Substitutions in a minibinder against bacterial arsenate reductase

The binder covers a patch of bacterial arsenate reductase formed by short helices and their connecting loops. Much of this surface is alanine, valine, leucine and serine, with two aspartates at one edge. The 64-residue binder lies against it with its first and third helices.

Target sequence: MRGMNTLATPSSSNAPVTVFGIPNCDTVKKARAWLTGQGVSHEFHDFKKLGVPVDQLPRWIAAIGWEPLLNRKGTTWRKLDEDSRAAVVGAVSASALMLAHPSVIKRPVVVWRDGRVTVGFDAASFSAHLP

Starting binder sequence: MKLTKRELDKKVFRKIIRLAIGPGALEAIRRYLRKYRKVKFSKNKRKAIRFILYYKRDAERRAQ

Here is the predicted structure of the unmutated complex.
């Protein structure tokens, strides 16, 4: 059977766990190692190679808000000029900034099998999202 | 004073984000982009601009 089944499948309850981020980020590595150690397969979306997925970003914001997604402590955010930081005042402006500068997004973003979304790594939180 | 291509890219993108939060955002952004039609944005900024235009067009349709 070719992969035609995967094209017809909704991306919610049957989807794999998907980890979005940068592969060399320490927190991303910890999250992926934890999932592997629990026997949880996952797909990885590399922001550097593939960019921020435009179709996913509204889902992340609906689930957890735009403010928790912004890494205001990171060098990318701090390197922006003040006018660019001040322009971020809501979901649309934050989304535009995240698309333009993927490294302002906290990592990893994890989309779980049930469609719930988390950002960052915490083993207790991740355990609560396993079936 | 003439801005470098990078400085102009940043200036134009920043203005588009500001226009996106005001009334009549879609037309204002389109008019502004026509003024700067030769600016070559980075790949990620082009994606962000397309997102803004798509979102605003869809939101304006739903409000009618």
């Amino acid at each position: 059977m070719r992969g035609m089944n995967t094209l017809a499948t909704p991306s919610s309850s049957n989807a794999p766990v998907t980890v979005f981020g940068i592969p060399n980020c320490d927190t991303v590595k910890k999250a992926r190692a934890w999932l592997t150690g629990q026997g949880v397969s996952h797909e990885f979306h590399d922001f550097k190679k593939l960019g921020v997925p435009v179709d996913q970003l509204p889902r992340w914001i609906a689930a957890i808000g735009w403010e928790p997604l912004l890494n205001r402590k990171g060098t990318t955010w701090r390197k922006l000029d003040e006018d660019s930081r001040a322009a971020v005042v809501g979901a649309v402006s934050a989304s535009a900034l995240m698309l333009a500068h993927p490294s302002v997004i906290k990592r990893p973003v994890v989309v779980w099998r049930d469609g719930r979304v988390t950002v960052g790594f915490d083993a207790a939180s991740f355990s609560a999202h396993l079936p | 004073m003439k801005l470098t291509k990078r400085e102009l890219d940043k200036k134009v993108f920043r203005k588009i984000i500001r226009l996106a939060i005001g009334p009549g955002a879609l037309e204002a952004i389109r008019r502004y982009l026509r003024k700067y039609r030769k600016v070559k944005f980075s790949k990620n900024k082009r994606k962000a601009i397309r997102f803004i235009l798509y979102y605003k067009r869809d939101a304006e349709r739903r409000a009618q």

All structures and binding effects here are computed, and none has been measured. Each design adds substitutions to the running best, initially the starting binder, and is compared with it.

Q: Binder N44, in helix 3, rests on target A100 and P102. Binder K47 hydrogen-bonds to the backbone of target V52 and lies against V54 and L99. True or false: N44Y/K47I is predicted to outperform the running best.

A: False, it is predicted to fall far short, with no reliable placement on the target. Isoleucine cannot make lysine's hydrogen bond and tyrosine may crowd its site, but their effects cannot be separated.

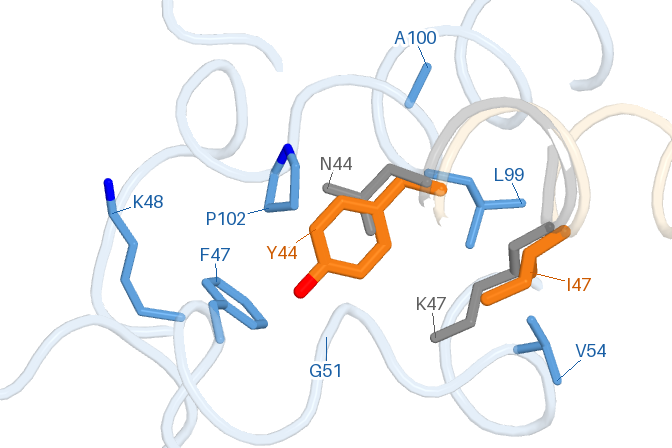
N44Y/K47I, with old side chains gray, new ones orange, and target residues including V54, L99, A100 and P102 blue. The close-ups each come from a single predicted structure, whose polar contacts are dashed; a bond that most other predictions lack is treated as absent in the text.

Q: In helix 1, binder K10 grazes target D81, while binder I17 sits against target A87, S93 and A96. Does K10M/I17W reduce predicted binding?

A: Yes, it reduces it, and the bound arrangement becomes uncertain. Tryptophan may be too large for the isoleucine's place, though losing the lysine could also matter.

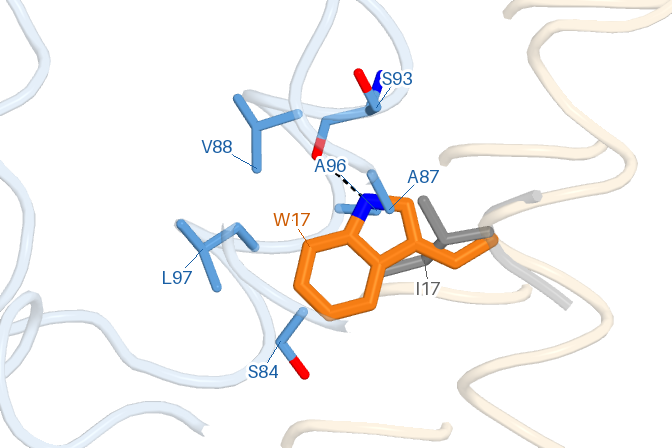
I17W beside target A87, S93 and A96.

Q: Binder K45, in helix 3, only brushes target A100 and H101. Is K45V expected to increase affinity?

A: No, a decrease is expected, and no dependable complex emerges. Such light contacts explain little, but valine's poor fit to helices may contribute.

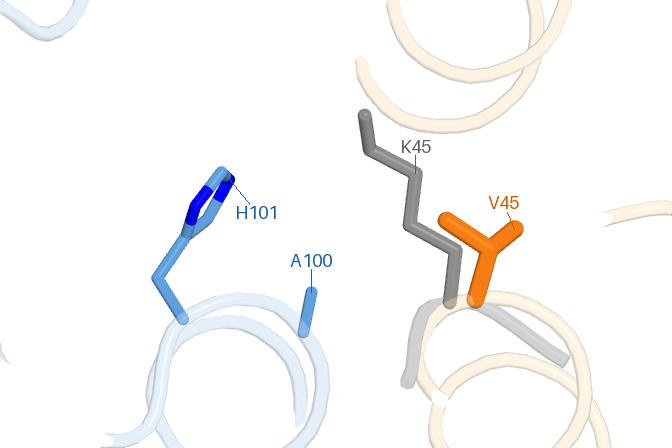
K45V beside target A100 and H101.

Q: Binder R6, in helix 1, has no lasting contact with the target. With R6K, does the modelled binder hold on any differently?

A: Not really, it holds about as before. Lysine also stays clear of the target and keeps the positive charge, which probably explains the tie. The running best keeps R6.

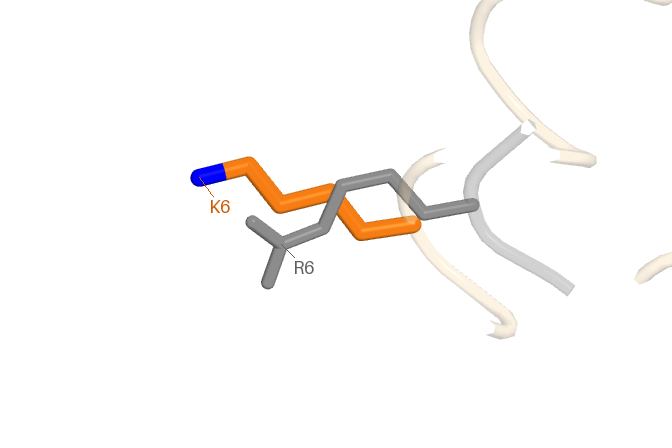
R6K, with no target residue near enough to draw.

Q: Binder K45 skims target A100 and H101, and binder F51, also in helix 3, presses on target S95 and L99. True or false: K45T/F51M is predicted to outperform the running best.

A: False, it is predicted to do much worse, and its position is unresolved. Methionine may be a poor replacement for the flat ring, and threonine may weaken the helix.

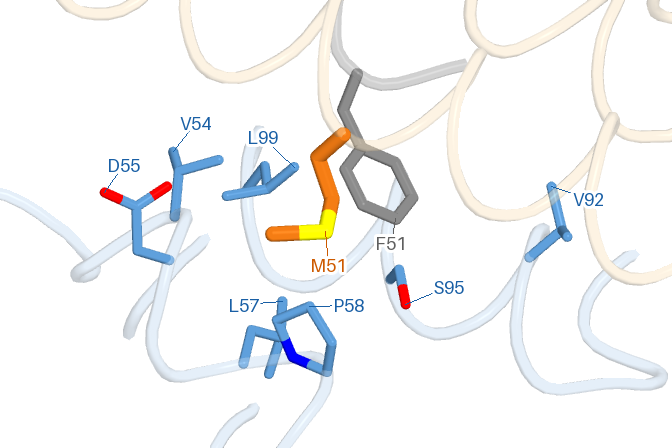
F51M among target V54, V92, S95 and L99.

Q: Binder N44 touches target A100 and P102, while binder A48, a turn along helix 3, nestles against target A96, L99 and A100. Does N44E/A48F reduce predicted binding?

A: Yes, sharply, leaving no trustworthy bound structure. A phenyl ring probably cannot fit where a methyl group sits, although the glutamate may share the blame.

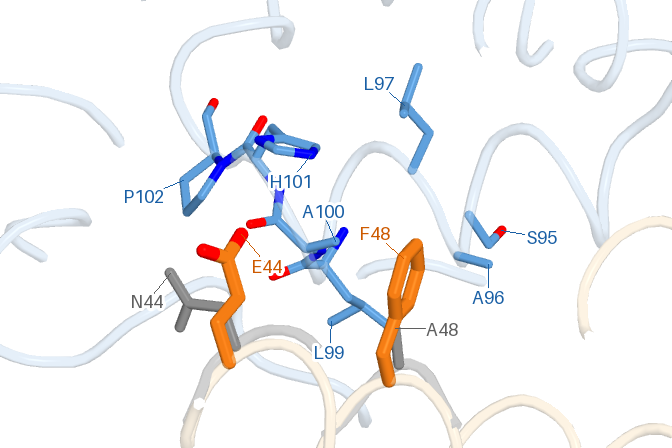
N44E/A48F laid onto the earlier design's pose, near target A96, L99, A100 and P102.

Q: Binder A48 points its methyl group at target A96, L99 and A100. Is A48T alone expected to increase affinity?

A: No, a large decrease is expected, with no clear docking position. Even threonine is costly here, which suggests that the helices approach too closely for a branched, partly polar side chain.

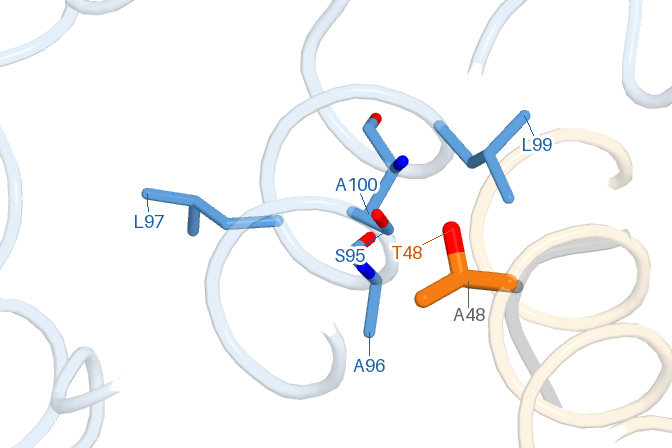
A48T laid onto the earlier design's pose, near target A96, L99 and A100.

Q: Binder Y54, in helix 3, makes no consistent target contact. With Y54R, does the modelled binder hold on any differently?

A: Yes, it holds on better, and Y54R joins the running best. The arginine makes no consistent contact either. Elsewhere, binder R14, I21 and F51 gain packing against target D81, A87 and V92 respectively, while binder I17 leaves target S93. These indirect shifts do not clearly explain the gain.

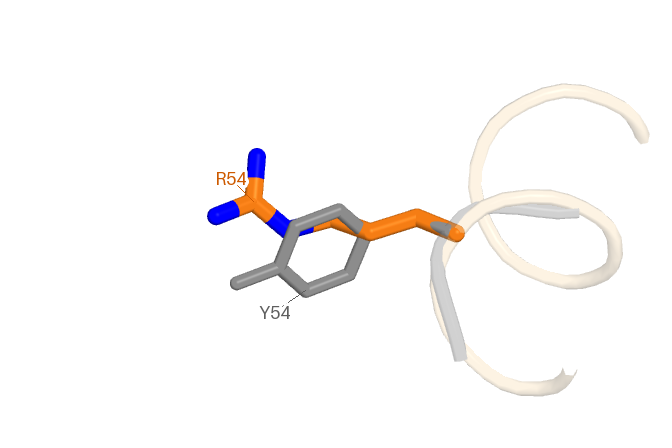
Y54R, with no target residue near enough to draw.

Q: Binder I52, in helix 3, leans on target A96. True or false: I52F is predicted to outperform the running best.

A: False, it is predicted to underperform badly and cannot be placed with confidence. The longer, rigid ring probably lacks room against the target helix.

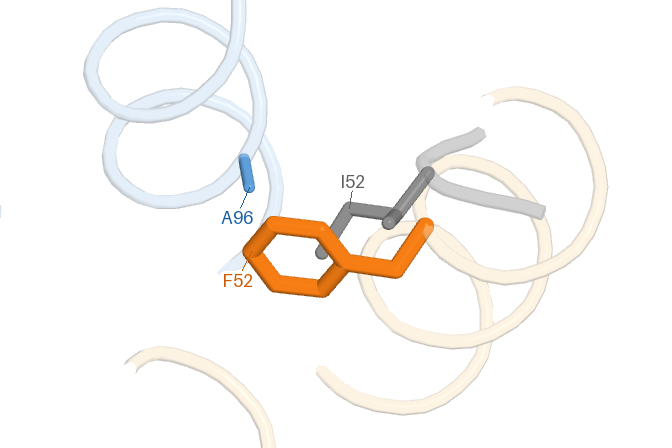
I52F beside target A96.

Q: Binder I21, in helix 1, lies against target A87 and V89. Does I21E reduce predicted binding?

A: No, it greatly increases it, and I21E is carried forward. The glutamate fits against target V89, G90, V92 and S93, hydrogen-bonding to the backbone of G90 and S93 and to the S93 side chain. Binder R18 also gains a hydrogen bond to the backbone of target D83. Beside the glutamate, a target loop turns into a helix. Backbone NH groups at the start of a helix often lack partners, so a carboxylate probably satisfies donors that isoleucine cannot.

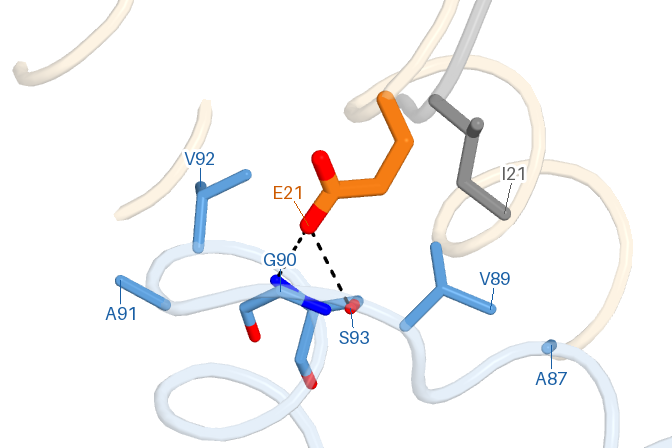
I21E beside target V89, G90, V92 and S93.

Q: Binder E21 hydrogen-bonds to target G90 and S93, and binder I52 now touches target V92 as well as A96. Is E21N/I52R expected to increase affinity?

A: No, a steep drop is expected. Binder N21 merely grazes target A87, and binder R52 keeps target V92 but loses A96. The shorter, neutral asparagine seems unable to sustain the hydrogen bonds, while arginine brings charge to a nonpolar spot. Either could drive the loss.

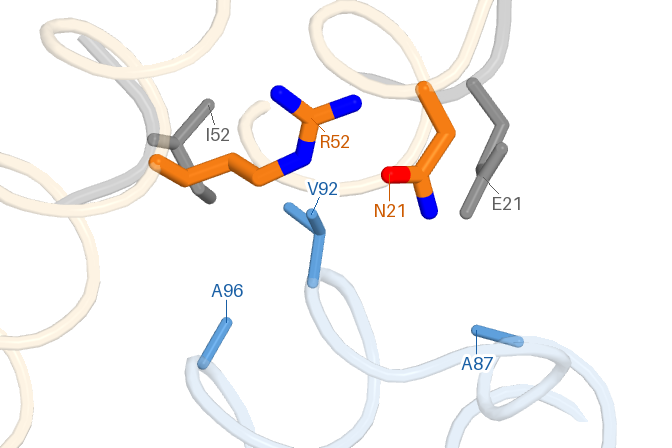
E21N/I52R near target A87, V92 and A96, with the old binder laid onto the new pose.

Q: Binder F13, in helix 1, covers target A100. With F13A, does the modelled binder hold on any differently?

A: Yes, it loses much of its hold. Alanine makes no lasting target contact, and binder K47 slips off target L99. The ring probably fills space between the proteins that a methyl group leaves empty.

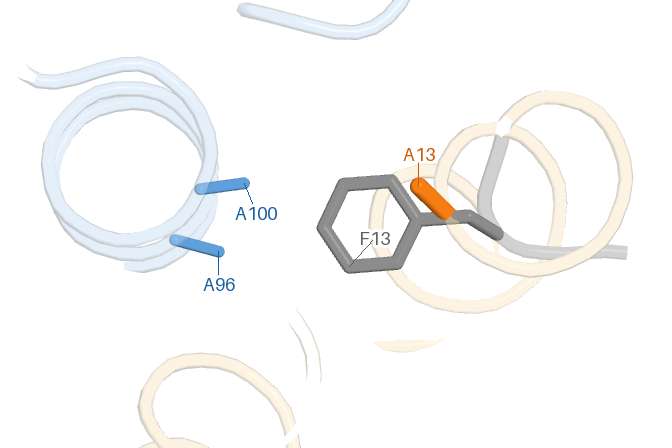
F13A beside target A96 and A100.

Q: Binder I52 sits against target V92 and A96. True or false: with E21 present in the binder, I52F is predicted to outperform the running best.

A: False, it is again predicted to fare far worse, with no settled binding position. Failure in both backgrounds supports the idea of a local shape mismatch.

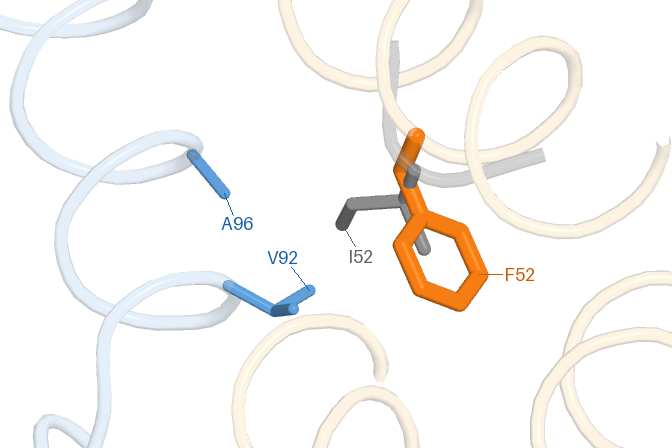
I52F beside target V92 and A96.

Q: Binder R14, in helix 1, forms a salt bridge with target D81 and lies along D83 and S84. Binder K45 lightly touches target A100 and H101. Does R14S/K45L reduce predicted binding?

A: Yes, it reduces it. The serine hydrogen-bonds to target D81 and S84, and the leucine has no stable contact. Binder R18 gains a salt bridge with target D83, apparently too little to compensate. Losing the arginine's charge and reach is a plausible cause, but K45L may contribute.

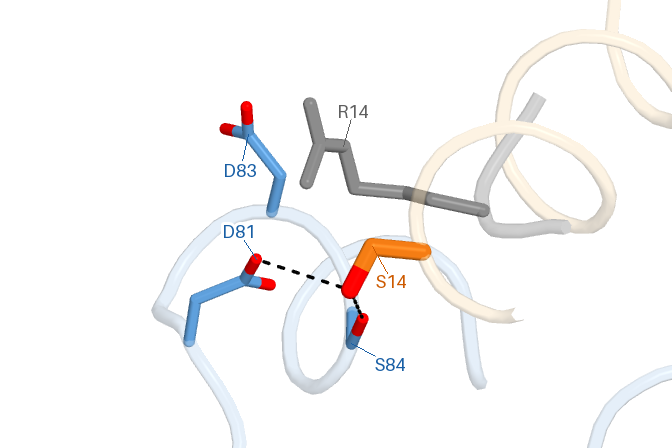
R14S beside target D81, D83 and S84.

Q: Binder Y55, in helix 3, rests on target V92. Is Y55F expected to increase affinity?

A: No, essentially no change is expected, and the running best stands. Phenylalanine keeps the same contact, suggesting that the hydroxyl adds little.

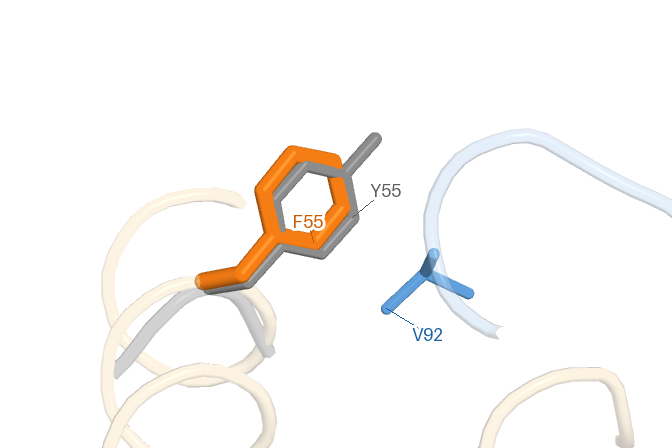
Y55F beside target V92.

Q: Binder D9, in helix 1, has no regular target contact, while binder Y55 meets target V92. With D9E/Y55V, does the modelled binder hold on any differently?

A: Yes, it holds on better, and both substitutions are kept. Binder E9 stays off the target and binder V55 only brushes target V92, so the contacts do not explain the gain. Glutamate suits helices better than aspartate, but neither substitution can be credited alone.

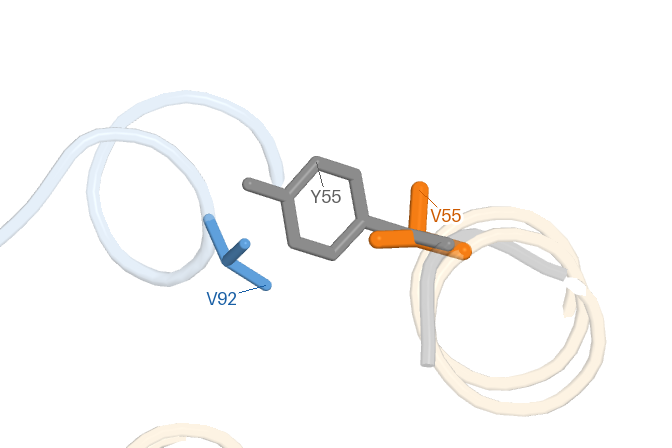
Y55V beside target V92.

Q: Binder E21 touches target V89 and hydrogen-bonds to S93. Binder K47 bonds to the backbone of target V52 and lies across V54 and L99. True or false: E21A/K47R is predicted to outperform the running best.

A: False, it is predicted to underperform. The alanine loses the hydrogen bonds and scarcely reaches target V89. The arginine keeps the backbone bond but gives up the packing. Both losses may count.

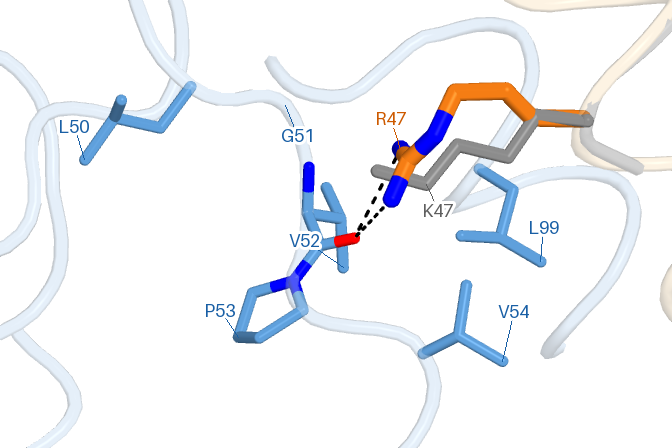
K47R near target V52, V54 and L99.

The best design overall carries D9E/I21E/Y54R/Y55V. It is predicted to bind far better than the start, with a confidently modelled interface.

Final binder sequence: MKLTKRELEKKVFRKIIRLAEGPGALEAIRRYLRKYRKVKFSKNKRKAIRFILRVKRDAERRAQ

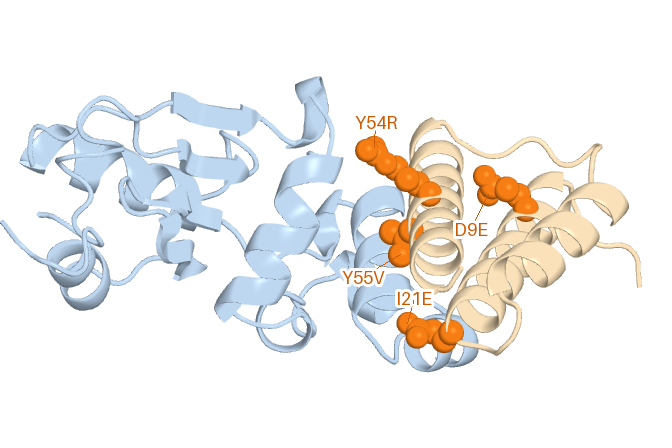
The final complex, with the target pale blue, the binder pale orange, and side chains that differ from the start as orange spheres.

On binder helix 1, the predictions favor glutamate at 21, hydrogen-bonding to target S93, and a large nonpolar side chain such as phenylalanine at 13, over target A100. Isoleucine at 17 and arginine at 14, the latter paired with target D81, also appear useful, though that evidence comes from double substitutions.

On binder helix 3, they favor a small alanine at 48 and isoleucine at 52, both against target A96. Less certainly, they favor keeping binder K47 for the backbone of target V52 and binder F51 for target L99. At the margins, arginine is preferred to tyrosine at binder position 54, and 55 needs no ring. The changes to avoid in the binder are added bulk at 48 or 52, valine at 45, and trimming the side chain at 13 or, probably, 21.